A tyrosine on one of the target's helices, flanked by an arginine and a loop cysteine, lay beneath CDR2 of the starting nanobody. The target was a bacterial enzyme, 2-amino-1-hydroxyethylphosphonate dioxygenase (glycine-forming). Nothing was measured in the lab: the structures were predicted, and each effect was judged from the computed interface.

Target sequence: MPTPAQIIDSTFALYAHHGSDDYIGEAITQLEHMSQAAQLAMAEGFDDEVVLAAFFHDIGHLCGGDASMGGYGVVSHERIGAEYLRRCGFGERMARLVQYHVEAKRYLTLRQAGYYQRLSEASRRTLEYQGGVMSEAEADAFERDPLFEVSLRMREWDERAKEVGVPVVDLDGLKQRALALL

Starting nanobody: QVQLVESGGGVVQPGRSLRLSCAASGSTSDIILIGWYRQAPGKQRELVASIITDIDFINYADSVKGRFTISRDNSKNTMYLQMNSLKPEDTAVYYCYALSVEFERGSSYDADEYWGQGTQVTVSS

Structure prediction before any mutation:
């Protein structure tokens, strides 16, 4: 069995090569996008599990996949990423936060007036591949989830993490935080 | 330095099976991800299946899930793709892929991609 240190090294190695690919429909790389999401979580004072969930939220795009939603990324990347993180030994809270960043989009398209229109073209186009607008029953269940409020914050960070020219987060620091959670 | 050699391609009728093999040689101990990609005429290359080797995390494209199975035999440095219930849409050149990463002190990584030459799979009635 690989050691926690080996697992962390392999996980971050995915970012070293594939994270330089363009983020779907935007002017920044995938690494830059996920780095900014982590920085936003840190700036709001969240614990390491949430910070790393923000950093890893799109890792499913890096799991060897170029399969696309019409050029907009990997179908079910949120589920793939959550499964990968569970396989690494991370807790359910991190895995669910990663998976729920797409559910939060589906939720907000149902519950927040004007949200759909404010989505980027990429986010709007991918919604149909991801299950579409959440049903009333789905939304009611999601609202009762203990991770509901944090999942909405994760979605906000995902939406905002598109700034050109923002330096990548301290990757060595994130490795240490990730290692401590295993 | 990794060399990848595919075999097992061919022409088959819809509904039939093929098994692709990819033999790896050279410095294979640093491989962290292996997989199969395919490219049909006029289309972009797409992932078919992959393995992240340290934890044996397997990922399939939705279009092949349930029909294709990726596996490996570490004693032979060989990866396989079992392709069942083949459809005309599976017609493509199939490429073996490996990502090798040399870990250095600190966070520095030296990553190299390796591709096989490709093997043609044709599914026709």
């Amino acid at each position: 069995m690989p050691t926690p240190a080996q697992i962390i090294d392999s996980t971050f190695a995915l970012y070293a090569h594939h994270g330089s690919d363009d983020y779907i429909g935007e002017a920044i790389t995938q690494l830059e996008h996920m780095s900014q999401a982590a920085q936003l979580a840190m700036a709001e004072g969240f614990d390491d599990e949430v910070v790393l969930a923000a950093f890893f939220h799109d890792i499913g795009h890096l799991c060897g996949g170029d399969a696309s939603m019409g050029g907009y990324g990997v179908v079910s990347h949120e589920r793939i990423g959550a499964e990968y993180l569970r396989r690494c030994g991370f807790g359910e809270r991190m895995a669910r936060l990663v998976q729920y960043h797409v559910e939060a989009k589906r939720y907000l398209t149902l519950r927040q007036a004007g949200y759909y229109q404010r989505l980027s073209e990429a986010s709007r186009r991918t919604l149909e591949y991801q299950g579409g607008v959440m049903s009333e029953a789905e939304a009611d269940a999601f609202e009762r989830d203990p991770l509901f409020e944090v999942s909405l914050r994760m979605r906000e960070w995902d939406e905002r993490a598109k700034e050109v020219g923002v330096p990548v987060v301290d990757l060595d620091g994130l490795k240490q935080r990730a290692l401590a959670l295993l | 330095q990794v060399q990848l050699v595919e075999s097992g391609g061919g022409v088959v009728q819809p509904g039939r099976s093929l098994r692709l093999s990819c033999a790896a040689s050279g410095s294979t101990s640093d491989i962290i991800l292996i997989g199969w990609y395919r490219q049909a005429p006029g289309k972009q290359r797409e992932l078919v299946a992959s393995i992240i080797t340290d934890i044996d995390f397997i990922n399939y494209a939705d279009s092949v899930k349930g029909r294709f199975t990726i596996s490996r035999d570490n004693s032979k440095n060989t990866m396989y793709l079992q392709m069942n219930s083949l459809k005309p849409e599976d017609t493509a050149v199939y490429y073996c892929y490996a990502l090798s990463v040399e870990f250095e002190r600190g966070s520095s990584y030296d990553a190299d991609e390796y591709w096989g030459q490709g093997t043609q799979v044709t599914v026709s009635s």

Residues are numbered sequentially along each chain, without an antibody numbering scheme. Each design made one swap in the nanobody and was compared with the parent, the best design up to that point.

The first design, I32->T in CDR1, was expected to be a much weaker binder. The isoleucine had rested against the target's A13, and with threonine the complex could not be modelled with confidence. A smaller, more polar side chain may have covered this nonpolar spot poorly, though that cannot be confirmed without a reliable structure.

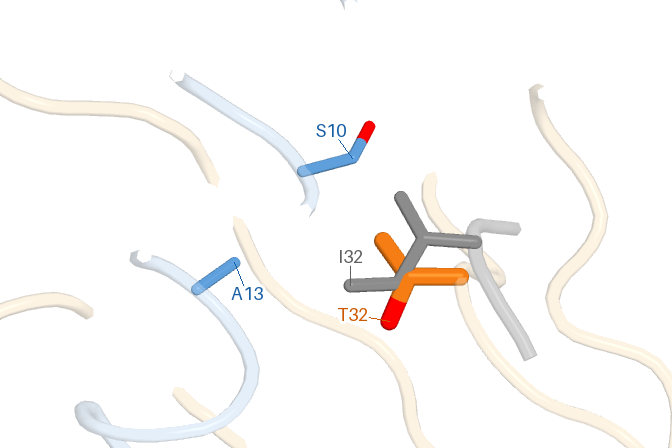
I32->T near the target's S10 and A13, with the old side chain in gray, the new one in orange and target residues in blue. Throughout, dashed lines are the polar contacts of just the one model drawn; the discussion ignores those that don't recur across predictions.

G106->H in CDR3 left the predicted binding about the same. Glycine and histidine both just grazed the target's D172, so the added ring found no real partner.

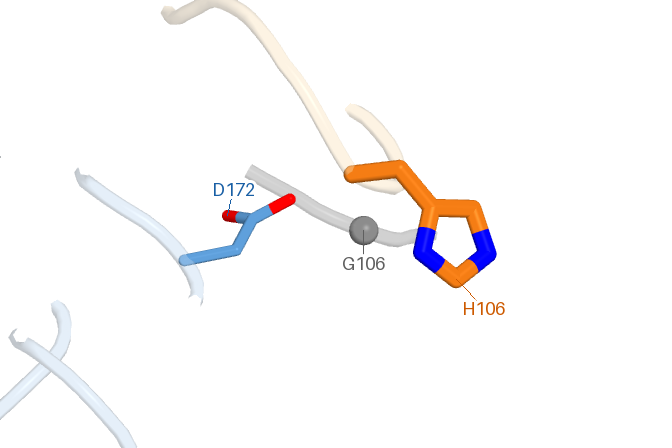
G106->H beside the target's D172.

With Y109->L, also in CDR3, the design was expected to bind about as well as the parent. The tyrosine had lain against the target's F12, A13, A16 and K175 and hydrogen-bonded to that lysine. Leucine kept A16 and reached L171, an apparently even exchange for the ring and its hydrogen bond.

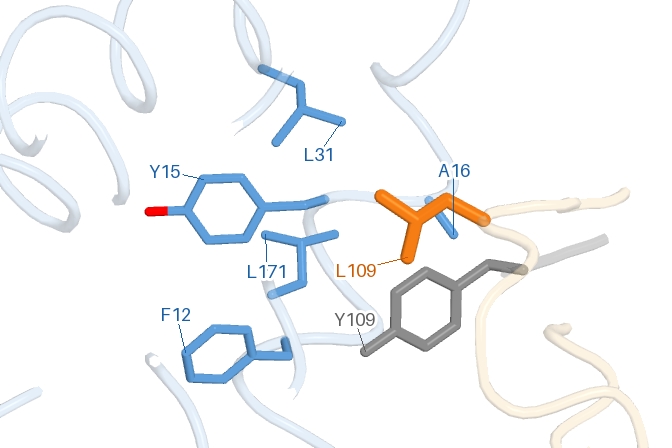
Y109->L with the target's F12, Y15, A16, L31 and L171, the old binder overlaid on the new pose.

Y97->R, at the base of CDR3, gave what was expected to be a stronger binder. Tyrosine had only brushed the target's H18, whereas arginine hydrogen-bonded to it. The long, flexible side chain probably suited this position because it could bring a hydrogen-bond donor to the histidine ring. This design became the parent.

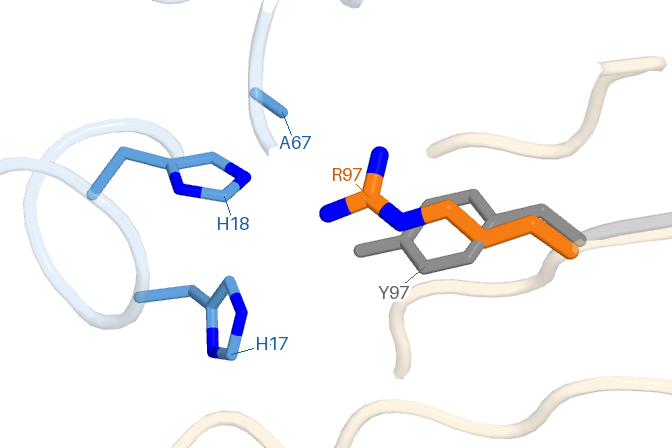
Y97->R near the target's H17, H18 and A67.

F103->K in CDR3 made little difference to the expected affinity. The phenylalanine had leaned on the target's D9, but lysine formed no lasting contact, despite the opposite charge on offer. Elsewhere, the backbone of the nanobody's L47 gained a hydrogen bond to the target's D66.

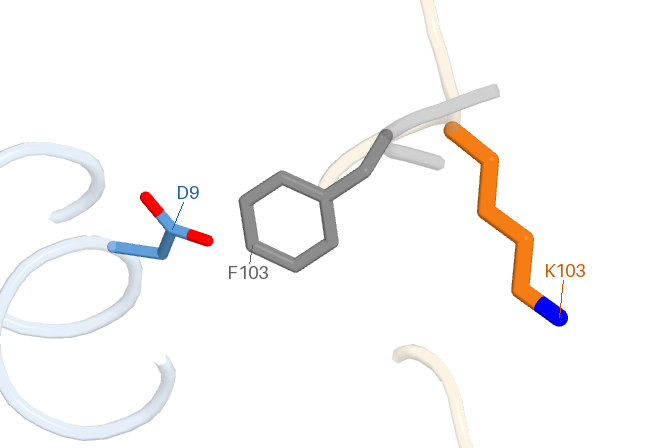
F103->K beside the target's D9.

The design carrying Y109->Q was expected to be a weaker binder. Glutamine gave up the tyrosine's packing on the target's F12, A16 and K175 and only skimmed A13. The nanobody's V101 and A111 also lost their packing on A13 and A16, while its D54 gained contact with the target's P2 and the A111 backbone bonded to H17. Since leucine had been tolerated, position 109 seemed to need nonpolar bulk more than a hydrogen-bonding group.

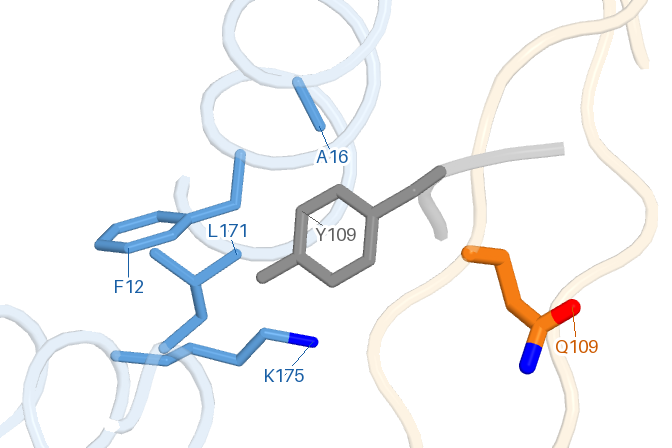
Y109->Q among the target's F12, A16, L171 and K175.

I55->V in CDR2 was expected to make a stronger binder. Valine kept the isoleucine's contacts with the target's I7, Y84 and R87 and added a backbone hydrogen bond to R87, while the neighboring D54 settled against the target's S10. Losing a methylene may have let the loop sit closer, although the starting design had shown that same bond with isoleucine. V55 joined R97 in the parent.

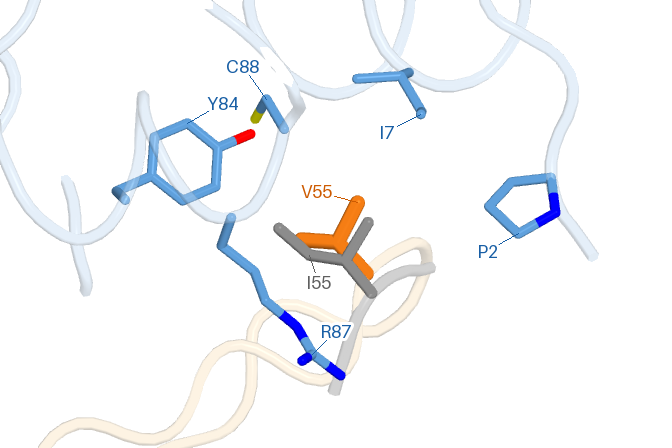
I55->V among the target's P2, I7, Y84, R87 and C88.

A weaker binder was expected from I52->L in CDR2. Both isomers touched the target's L14, C63 and Y84, so the contacts did not explain the loss. Isoleucine's branch next to the backbone may have fitted the space, or supported the strand, better.

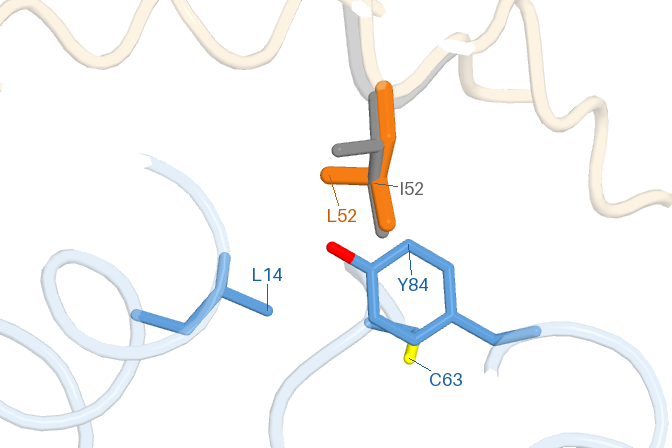
I52->L against the target's L14, C63 and Y84.

I52->W was also expected to be a weaker binder than the parent. The nanobody was modelled in a different pose, with tryptophan against the target's E44, F46, E149 and R153 and hydrogen-bonded to E149. The indole was probably too large for the space by C63 and Y84, and the new contacts belonged to a different site altogether.

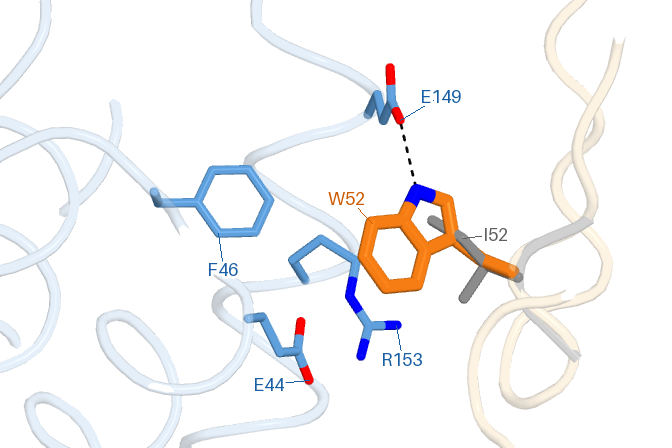
I52->W with the target's E44, F46, E149 and R153, the old binder overlaid on the new pose.

For D54->Y in CDR2, predicted binding was essentially unchanged. Aspartate had touched and hydrogen-bonded to the target's S10, while tyrosine packed on I7 and S10 and bonded to Y84. The nanobody gained hydrogen bonds from its D56 backbone to R87 and from its Y109 to D172, but its I32 and A111 came away from A13 and A16. The gains and losses seemed to cancel.

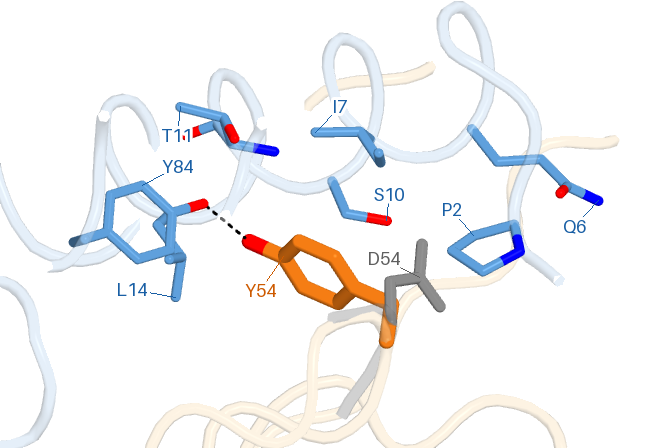
D54->Y among the target's P2, Q6, I7, S10, T11, L14 and Y84.

F57->W, further along CDR2, produced a design expected to be a weaker binder. Phenylalanine had nestled among the target's C63, I80, E83, Y84 and R87, and tryptophan kept all but I80. The nanobody's Y37 and S50 lost their hydrogen bonds to the backbone of G64 and C63, and its L47 left G64. A new bond from its N59 to the G64 backbone, and packing of I32 on S10 and D54 on P2, evidently did not compensate. The larger ring may have levered the nanobody out of register with this target loop.

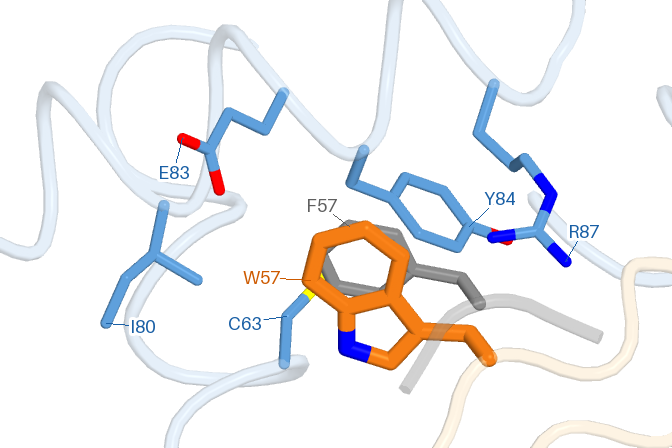
F57->W among the target's C63, I80, E83, Y84 and R87.

With D54->V, the design was expected to be a stronger binder. Valine gave up the hydrogen bond to the target's S10 but packed against P2, Q6, I7 and S10, while the nanobody's L47 lost contact with G65. A compact nonpolar group probably suited the start of this helix better than a charge, and it avoided the loss of I32 and A111 packing seen with tyrosine. V54 was carried into the parent alongside V55 and R97.

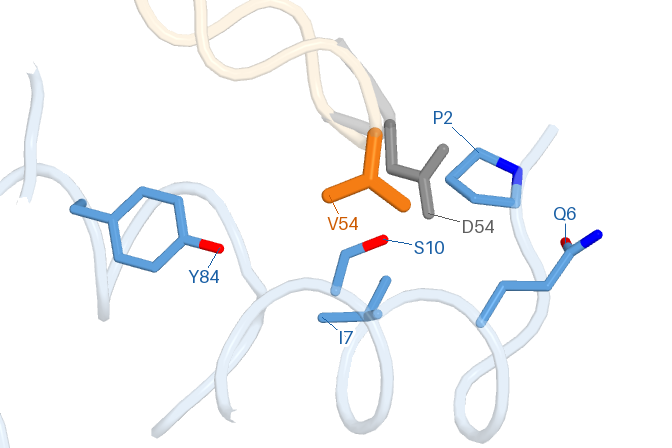
D54->V among the target's P2, Q6, I7, S10 and Y84.

F103->E was expected to be neither a stronger nor a weaker binder. In this parent the ring lay over the target's D9, S10 and A13, whereas glutamate held no steady contact, and the nanobody's L33 picked up C63. With either charge tolerated at position 103, the ring's packing appeared to contribute little.

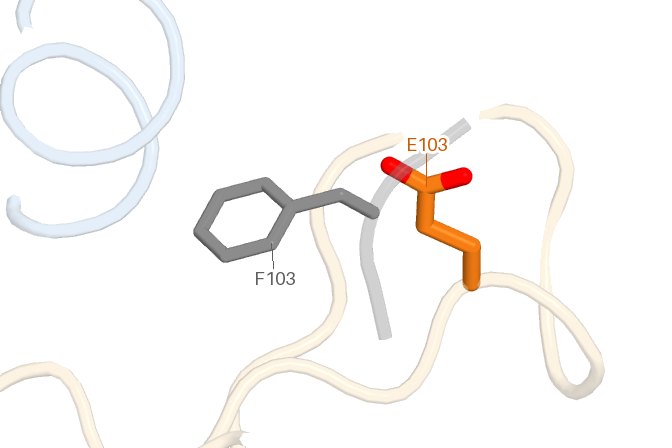
F103->E with the old binder overlaid on the new pose and no target residue near enough to draw.

S108->L in CDR3 yielded a comparable predicted binder. Serine had no consistent partner, while leucine reached the target's L31 and L171, and the nanobody's L47 regained G65. The added hydrophobic contact brought no clear benefit, perhaps because it lay at the rim of the interface.

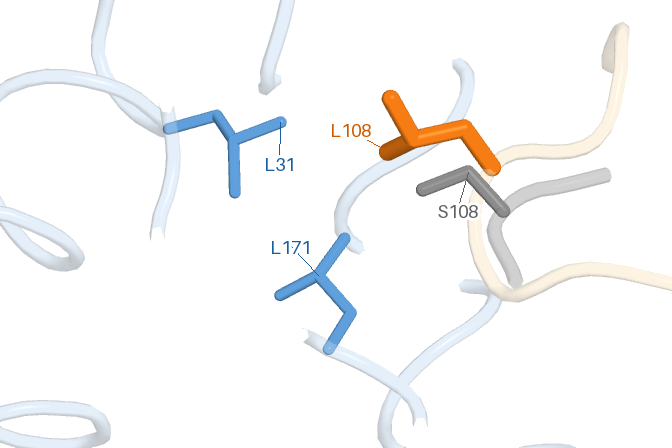
S108->L beside the target's L31 and L171.

The expected affinity also held level with S108->R. Like serine, arginine made no persistent contact and presumably faced solvent. The nanobody's L47 again touched the target's G65.

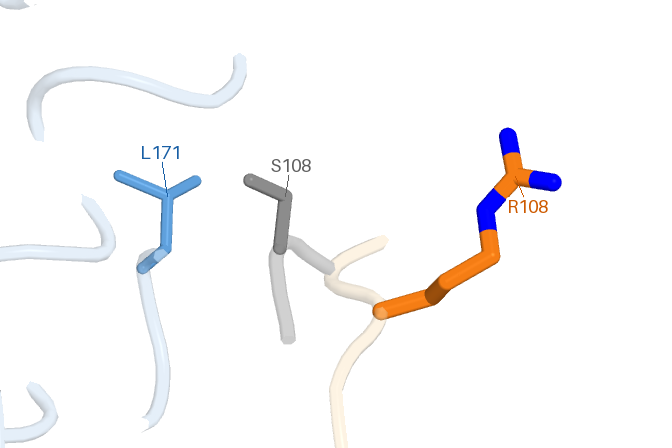
S108->R near the target's L171.

Y109->F was expected to bind much as the parent did. Removing the hydroxyl ended the hydrogen bond and packing with the target's K175, and the ring lay against Y15, A16 and L171 instead. The nanobody's E113 gained a hydrogen bond to H17. As with leucine, nonpolar contact appeared to be enough here.

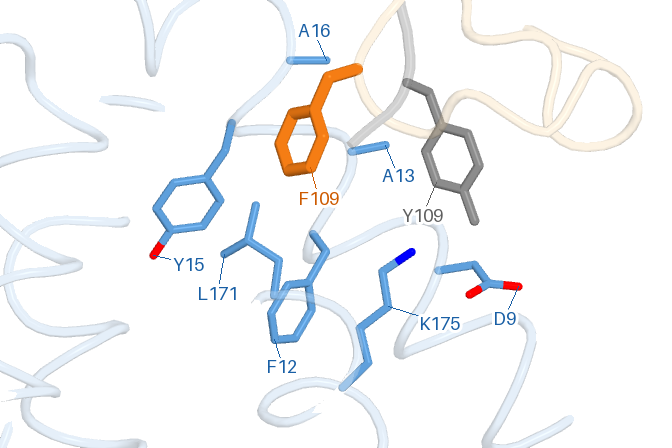
Y109->F among the target's D9, F12, A13, Y15, A16, L171 and K175.

D56->E in CDR2 had no clear effect on predicted binding. Both acids merely brushed the target's R87, so the extra reach produced no salt bridge. The only gain was the nanobody's L47 touching G65.

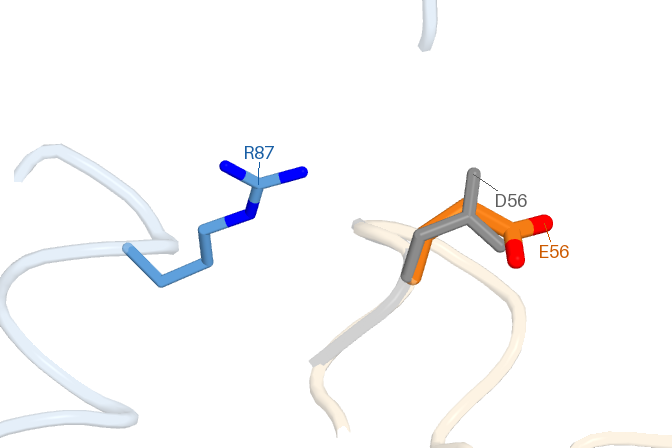
D56->E beside the target's R87.

F57->N was expected to be a far weaker binder. Asparagine kept the target's Y84 and R87 but lost C63, I80 and E83, and the nanobody's N59 and A111 lost I80 and A16. Its L33 and L47 gained L14 and G65, its N59 bonded to the C63 backbone, and its K65 moved away from the like-charged R79, yet none of this offset the loss. Taken with tryptophan, the result suggested a pocket sized for a phenyl ring, which a small amide could not fill.

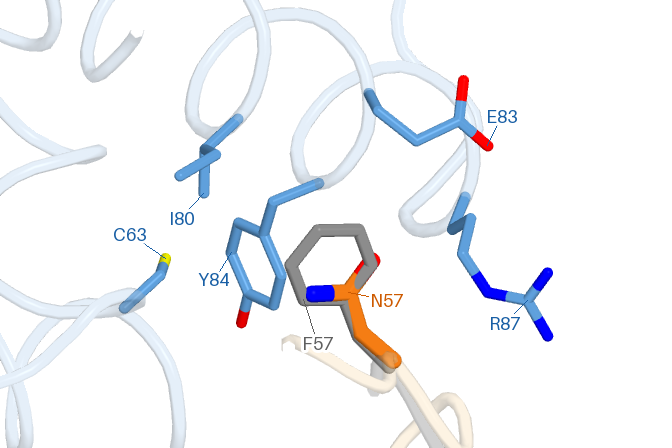
F57->N among the target's C63, I80, E83, Y84 and R87.

The best design overall combined Y97->R, I55->V and D54->V. It had a confidently modelled interface and was expected to be a much stronger binder than the starting nanobody.

Final nanobody: QVQLVESGGGVVQPGRSLRLSCAASGSTSDIILIGWYRQAPGKQRELVASIITVVDFINYADSVKGRFTISRDNSKNTMYLQMNSLKPEDTAVYYCRALSVEFERGSSYDADEYWGQGTQVTVSS

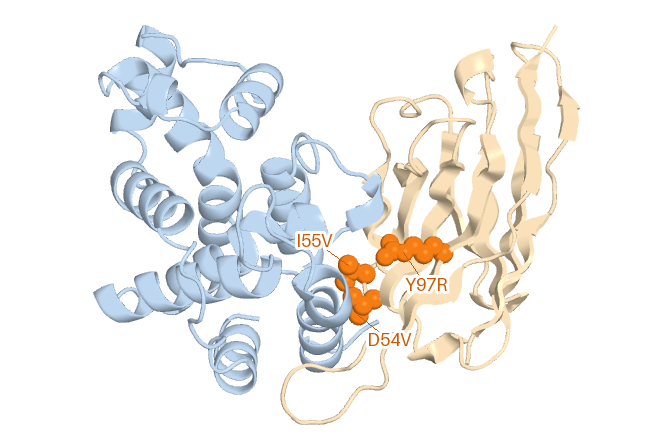
The whole final complex, with the target in pale blue, the nanobody in pale orange and the side chains that differ from the start as orange spheres.

The predictions favored a close, largely nonpolar fit of CDR2 around the target's Y84. That meant phenylalanine at nanobody position 57, between C63 and the helix bearing I80 to R87, isoleucine at 52 against C63 and Y84, and compact valines at 54 and 55 near I7. Along the target's first helix, they favored isoleucine at 32 over A13, a hydrogen-bonding arginine at 97 for H18, and a sizeable hydrophobic residue at 109. The nanobody's Y37 and S50 held the backbone of the target's C63 and G64, though neither was swapped to test its importance. Positions 56, 103, 106 and 108 tolerated the swaps tried but gained nothing from them. The changes to avoid, by these predictions, were polar replacements at 32, 57 and 109, tryptophan at 52 or 57, and even the modest reshaping of I52 to leucine.